The target is a leucine-rich repeat domain-containing protein from Leptospira noguchii.

Target sequence: MSFKKFSARNCMLKSIDKGIGKLTQCEILDLSNNEIEALPEEMIYMKSLKELRIQKNRITYFPEFLQDMTSLELIEVGENPIPKENWCKT

Starting antibody Fv, with heavy (HC) and light (LC) chains each numbered sequentially: VH: EVQLVQSGAEVKKPGESLRISCKGSGYTFTSYYITWVRQMPGKGLEWMGRIYVAKSLTNYSPSFQGHVTISADKSISTAYLQWSSLKASDTAMYYCARMIGLPLLAMDYWGQGTLVTVSS VL: DIQMTQSPSSLSASVGDRVTITCRASQSVGSYLNWYQQKPGKAPKLLIYAADNLESGVPSRFSGSGSGTDFTLTISSLQPEDFATYYCQQTFQLKKLTFGQGTKVEIK

Here is the predicted structure of the unmutated complex.
């Protein structure tokens, strides 16, 4: 059985287990509306990931490793405490 | 100061190959994307694709996939747009721009443009 | 594909006028919308990113608003140097960064 979509919305999650990187067939990851503070670097192994929804969490910066994920077709990251300077180029 | 300087205007015939360049300076070239935008005469802007310079990772607009190649040589801070076989419909102004990475993808500094004319 | 439609396609206004340009997306793009200014014979210039963030060095008379499908660029007091074509662009679709068709602003 392949997991093309993984969703754990509204689950009060504070972190994402590094084992998420083993979901190599996952195309849609929805972790919106949780308490997540960071994305694990192991996500780079999700070579099929097309949609990432992480809005309404506790993320304070956008991790650089997402730039390596060329499979991504959309990212929803709204309503996170990302300081405005982190949206202004660095 | 951030600058993107493009190669000069080109006059070509259909079927010929072409590579145009975009040299960045005044910033860390490998920290940003370089993107290409086409503007046909009297028309609006069309996004063609981008390259994440650090890793040479590309994304193409579906409209240009297979028609152009985007590449970079980070040792000389230069990105390229390349056609293996030009068509008359490729006549346009081509801009390179520095692009802020995911998720913004904003094009904050632009080259001066390279006019490509493809005619018999 | 998300299509971006700007209104109006052109307008004429006097110096000092408040100018409003709209951009409508065929589907929600969240806040992932940028605005560019292009003067004749020149490369485009970034004005607004992520719907409402003013780019450094852009005059404060420019502002952006909106989310989802409906976005607005406002010039609070039009100046002679604001004669240009303005483009919106959605960046929600990471491989299909669609521009609007442009709005030409002419000074009366």
């Amino acid at each position: 059985m392949s997991f093309k979509k993984f969703s754990a919305r509204n689950c009060m999650l504070k972190s994402i287990d590094k084992g998420i990187g083993k979901l190599t067939q996952c195309e849609i990851l929805d972790l919106s509306n949780n308490e997540i503070e960071a994305l694990p670097e192991e996500m780079i192994y999700m070579k099929s990931l097309k949609e990432l929804r992480i809005q309404k969490n506790r993320i304070t910066y956008f991790p650089e490793f997402l730039q390596d994920m060329t499979s991504l077709e959309l990212i929803e990251v709204g309503e996170n405490p990302i300081p405005k300077e982190n949206w202004c180029k660095t | 100061e951030v600058q993107l300087v493009q190669s000069g205007a080109e006059v070509k015939k259909p079927g010929e190959s072409l590579r145009i360049s975009c040299k960045g300076s005044g910033y860390t070239f490998t920290s940003y994307y370089i993107t290409w935008v086409r503007q046909m005469p009297g028309k609006g802007l069309e996004w063609m694709g981008r390259i994440y310079v650090a890793k040479s990772l590309t994304n193409y607009s579906p409209s240009f996939q297979g028609h152009v190649t985007i590449s970079a040589d980070k040792s000389i801070s230069t990105a390229y747009l390349q056609w293996s076989s030009l068509k008359a419909s490729d006549t346009a102004m081509y801009y390179c721009a520095r692009m802020i990475g995911l998720p913004l993808l904003a094009m904050d500094y632009w080259g001066q443009g390279t006019l490509v004319t493809v005619s018999s | 594909d998300i299509q971006m439609t700007q209104s109006p396609s052109s307008l004429s206004a006097s110096v000092g006028d408040r100018v409003t340009i709209t951009c409508r997306a065929s589907q929600s793009v969240g806040s992932y919308l940028n605005w560019y200014q292009q003067k004749p014979g020149k490369a485009p210039k970034l004005l607004i990113y992520a719907a409402d963030n003013l780019e450094s060095g852009v005059p404060s008379r420019f502002s952006g608003s909106g989310s989802g499908t409906d976005f607005t660029l406002t010039i609070s007091s039009l100046q002679p140097e604001d004669f240009a074509t303005y483009y919106c662009q959605q960046t929600f679709q990471l491989k299909k960064l669609t521009f609007g068709q442009g709005t030409k602003v002419e000074i009366k």

All structures and outcomes here are computed predictions, not measurements.

## Mutant 1

Q: HC L104 in CDR-H3 and LC Y49 in the framework both rest against target W87. What do HC L104P and LC Y49F do together?

A: The mutant ranks far lower and is discarded. No reliable complex emerges, so contacts cannot explain the loss. Proline may distort the loop, but the pair does not isolate either swap.

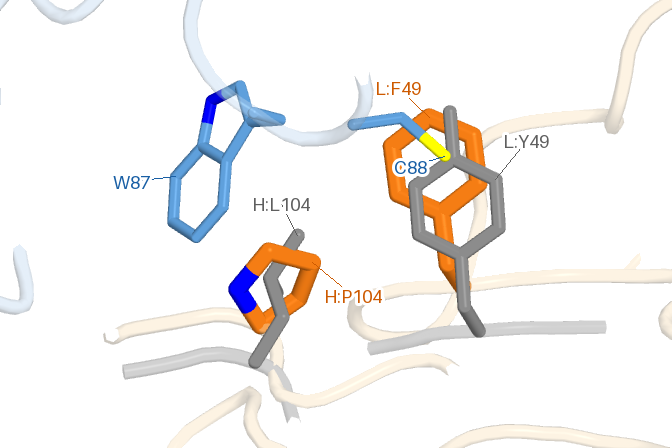
HC L104P and LC Y49F near target W87 and C88, with old side chains gray, new ones orange and target residues blue. These views use one predicted model apiece and draw its polar contacts as dashes; only those that persist from model to model count as bonds in the text.

## Mutant 2

Q: LC N53 in CDR-L2 hydrogen-bonds to target K84. How does LC N53S fare?

A: It is predicted to be neutral, and the parent sequence stays. Serine keeps the bond and lies against target K84, while HC L102 loses contact with target I75. Either small polar residue seems adequate.

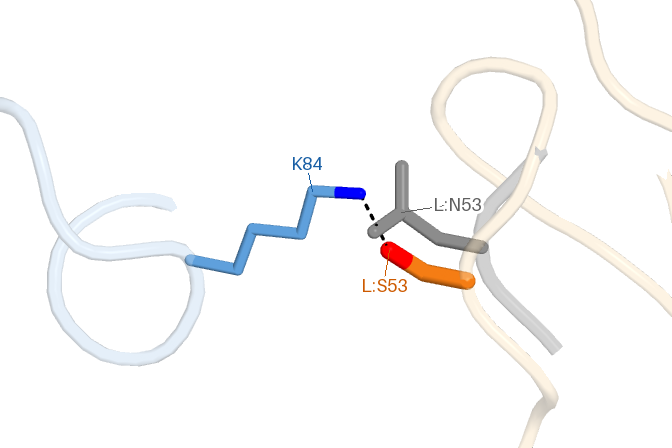
LC N53S beside target K84.

## Mutant 3

Q: HC I100 in CDR-H3 grazes target K89, and LC Q93 in CDR-L3 grazes target E73. What follows from HC I100V with LC Q93F?

A: The pair is predicted to improve binding and enters the parent sequence. Valine makes no lasting contact, but the new phenylalanine meets target L74, and LC F92 gains target E76. Covering a hydrophobic leucine plausibly helps, though neither swap is tested alone.

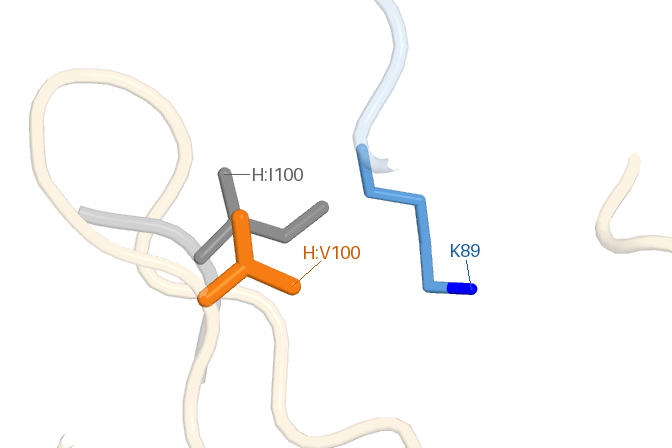
HC I100V beside target K89.

## Mutant 4

Q: HC Y52 in CDR-H2 leans on target Q67. What does HC Y52R do?

A: It ranks higher and is carried forward. Arginine lies against target Q67 and D68 and forms salt bridges with target E64 and D68. Its long, positively charged side chain probably suits this acidic helical patch.

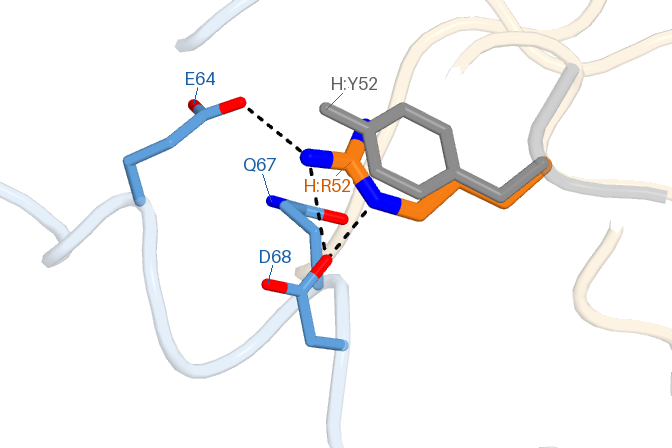
HC Y52R with target E64, Q67 and D68.

## Mutant 5

Q: In the current parent sequence, LC Y49 touches target K89. What happens with LC Y49F alone?

A: The ranking hardly moves, so tyrosine stays. Phenylalanine has no persistent target contact, suggesting that the hydroxyl and the lost contact matter little. This points to HC L104P as the problem in mutant 1, although the parent sequence has since changed.

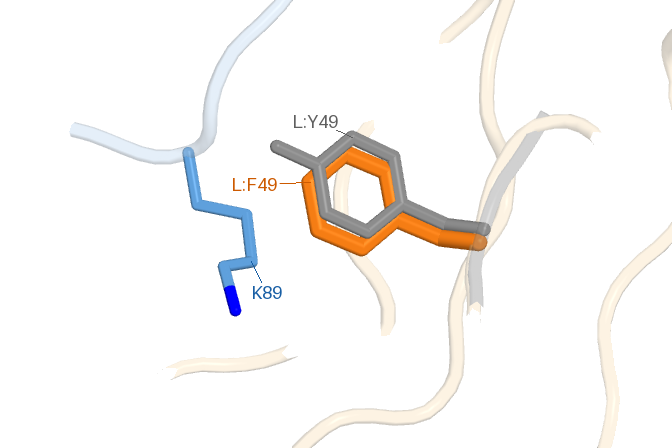
LC Y49F beside target K89.

## Mutant 6

Q: HC L102 in CDR-H3 nestles among target F62, Q67 and I75, while LC L94 in CDR-L3 lies along target L72 through I75. Their backbones hydrogen-bond to target Q67 and E73, respectively. How does HC L102M with LC L94F rank?

A: Far lower, and both leucines stay. The complex cannot be modelled with confidence. A longer or bulkier side chain may crowd these sites, but neither swap can be singled out.

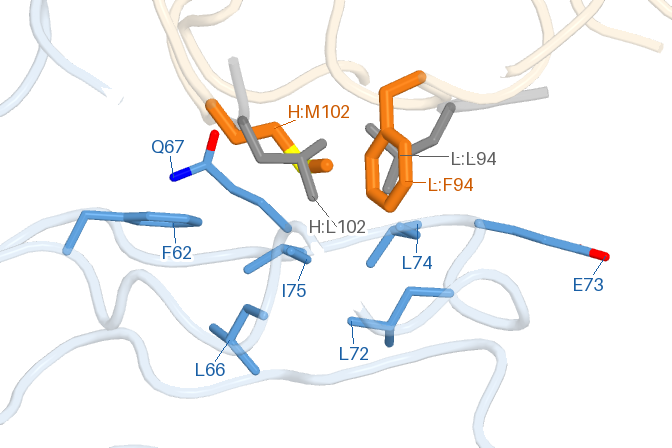
HC L102M and LC L94F with target F62, L66, Q67 and L72 through I75.

## Mutant 7

Q: HC R52 pairs with target E64 and D68, and HC L102 touches target F62, Q67 and I75. What is the effect of HC R52Y plus HC L102I?

A: The combination is predicted to be deleterious and is dropped. Tyrosine hydrogen-bonds to target E64 but forms no salt bridges. Isoleucine keeps only the backbone bond to target Q67, and LC N53 loses its bond to target K84. Undoing mutant 4 probably costs something, leaving isoleucine's share uncertain.

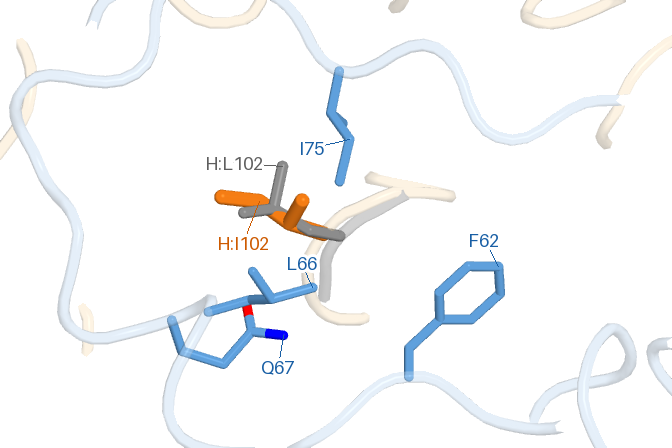
HC L102I with target F62, L66, Q67 and I75.

## Mutant 8

Q: What if HC L102F alone puts a ring in that site among target F62, Q67 and I75?

A: The swap is predicted to impair binding, so leucine remains. Phenylalanine keeps the contacts with target Q67 and I75 but trades target F62 for L66. Shape appears to matter here as well as hydrophobicity.

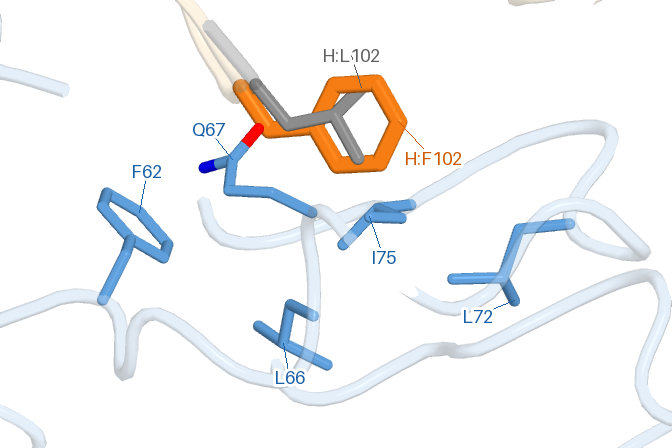
HC L102F with target F62, L66, Q67, L72 and I75.

## Mutant 9

Q: HC P103 in CDR-H3 sits against target F62, V77 and W87. How does HC P103M compare?

A: Predicted to be beneficial, it joins the parent sequence. Methionine retains those partners and reaches target I82. Elsewhere, HC Y32 touches target T90, and LC Y32 hydrogen-bonds to the backbone of target G78. The longer, flexible side chain likely fills this hydrophobic patch better.

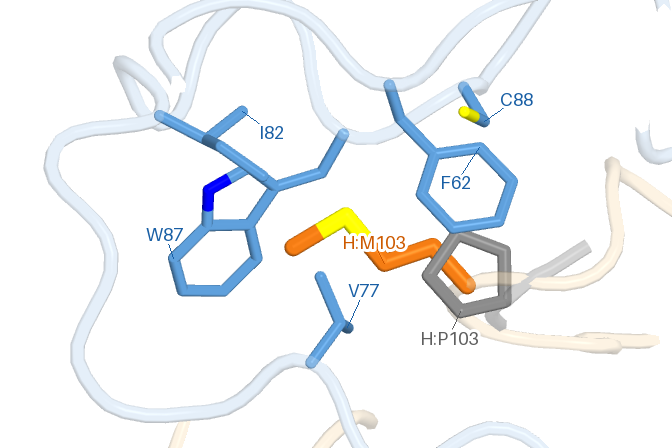
HC P103M with target F62, V77, I82, W87 and C88.

## Mutant 10

Q: HC A54 in CDR-H2 has no regular partner on the target. What does HC A54K change?

A: This mutant ranks higher and becomes the parent sequence. Lysine forms a salt bridge with target E64, and packing against target T90 passes from HC Y32 to HC Y33. As in mutant 4, adding positive charge beside the acidic patch is the likely reason.

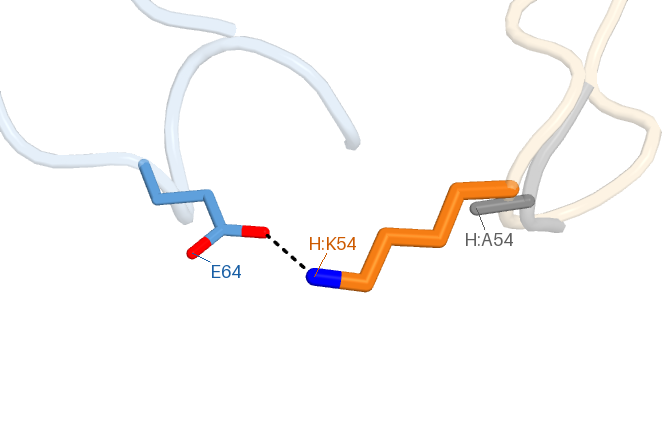
HC A54K beside target E64.

## Mutant 11

Q: HC V100 now rests on target C88. What comes of HC V100P?

A: It ranks lower and is set aside. Proline holds no stable contact, HC G101 loses its backbone hydrogen bond with target C88, and HC Y33 leaves target T90. The rigid ring may pull the neighboring backbone out of position.

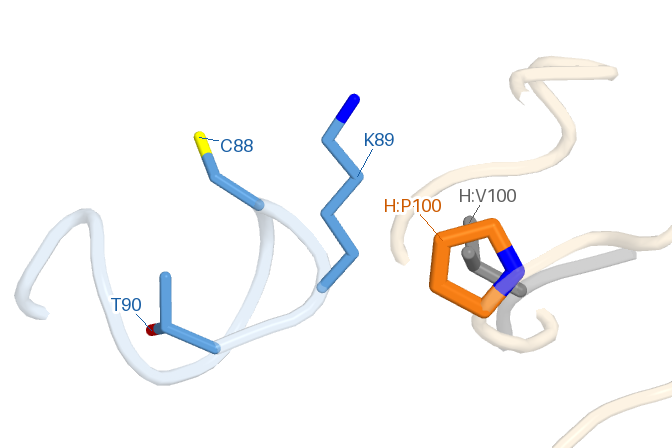
HC V100P with target C88, K89 and T90.

## Mutant 12

Q: LC L94 touches target L72, E73, L74 and I75. How does the polar swap LC L94Q fare?

A: It is predicted to be strongly deleterious and is not kept. Glutamine retains only target E73, including the backbone bond. HC Y33 exchanges its hydrogen bonds to target Q67 for simple packing, while HC R52 gains a bond there. The largely hydrophobic stretch probably needs a nonpolar partner.

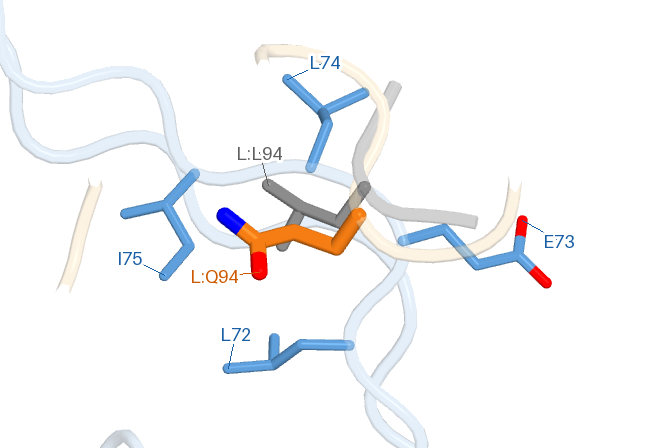
LC L94Q with target L72, E73, L74 and I75.

## Mutant 13

Q: HC Y32 in CDR-H1 brushes target T90. What does HC Y32L do?

A: The mutant ranks far lower, leaving the parent sequence unchanged. Leucine finds no steady partner, HC S31 and HC Y33 lose target T90, and HC Y33 loses a hydrogen bond to target Q67. The tyrosine may brace the loop so that its neighbors can reach the target.

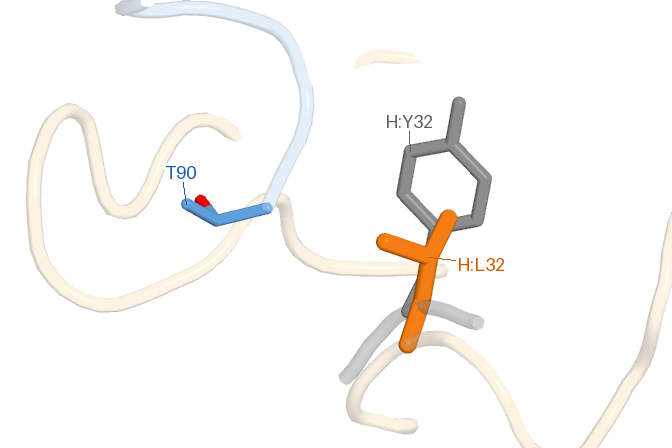
HC Y32L near target T90.

## Mutant 14

Q: What about HC Y32T, which puts a small polar residue at the same spot near target T90?

A: It too is predicted to impair binding severely and is discarded. Threonine makes no lasting contact, and the same neighboring interactions disappear, despite new ones with target Q67 and K89. Similar losses with two different chemistries support a structural role for tyrosine.

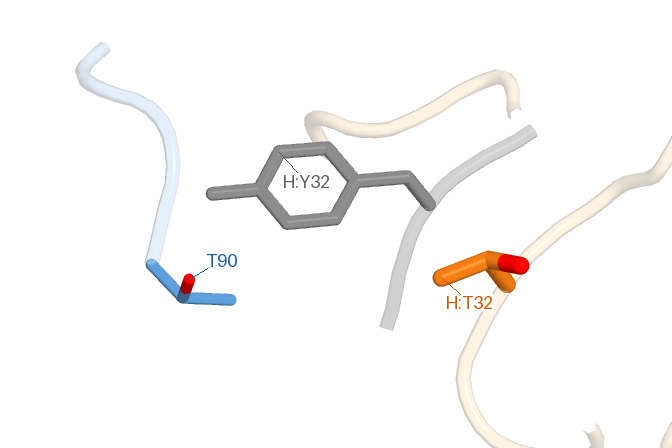
HC Y32T near target T90.

## Mutant 15

Q: HC Y33 in CDR-H1 hydrogen-bonds to both the backbone and side chain of target Q67 and touches target T90. Where does HC Y33K rank?

A: Far below the parent sequence, which is retained. Lysine still bonds to the side chain of target Q67 but loses the rest. HC S31 also loses target T90, HC V100 loses target C88, and HC R52 stops packing against target D68. New contacts elsewhere apparently cannot replace a rigid ring spanning two parts of the target.

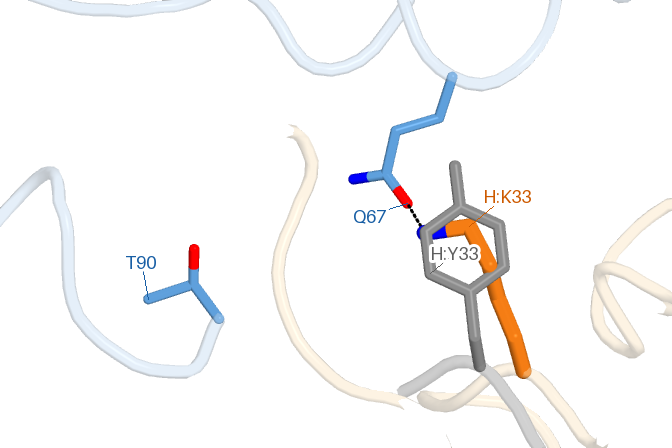
HC Y33K with target Q67 and T90.

## What the predictions favor

The best design ranks far above the start and carries HC Y52R, A54K, I100V and P103M, plus LC Q93F.

Final sequence: VH: EVQLVQSGAEVKKPGESLRISCKGSGYTFTSYYITWVRQMPGKGLEWMGRIRVKKSLTNYSPSFQGHVTISADKSISTAYLQWSSLKASDTAMYYCARMVGLMLLAMDYWGQGTLVTVSS VL: DIQMTQSPSSLSASVGDRVTITCRASQSVGSYLNWYQQKPGKAPKLLIYAADNLESGVPSRFSGSGSGTDFTLTISSLQPEDFATYYCQQTFFLKKLTFGQGTKVEIK

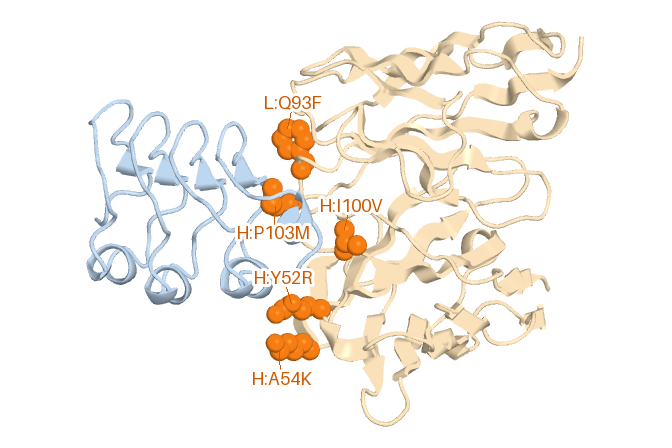
The final complex, with the target pale blue, the binder pale orange and side chains that differ from the start as orange spheres.

The predictions favor long, positive side chains facing target E64 and D68, supplied by HC R52 and K54 alongside the original HC K55. At the hydrophobic surface, they favor leucine at HC 102 and LC 94, and methionine at HC 103 against target F62, I82 and W87. LC F93 covers target L74, though its predicted benefit is seen only together with HC V100. Tyrosine is preferred at HC 33 for its bonds to target Q67, and at HC 32, probably for loop support.

LC 49 and 53 tolerate the conservative swaps tried. The predictions argue against proline at HC 100 and probably HC 104, phenylalanine at HC 102, glutamine at LC 94, and replacing HC Y32 or Y33, even though the former scarcely meets the target.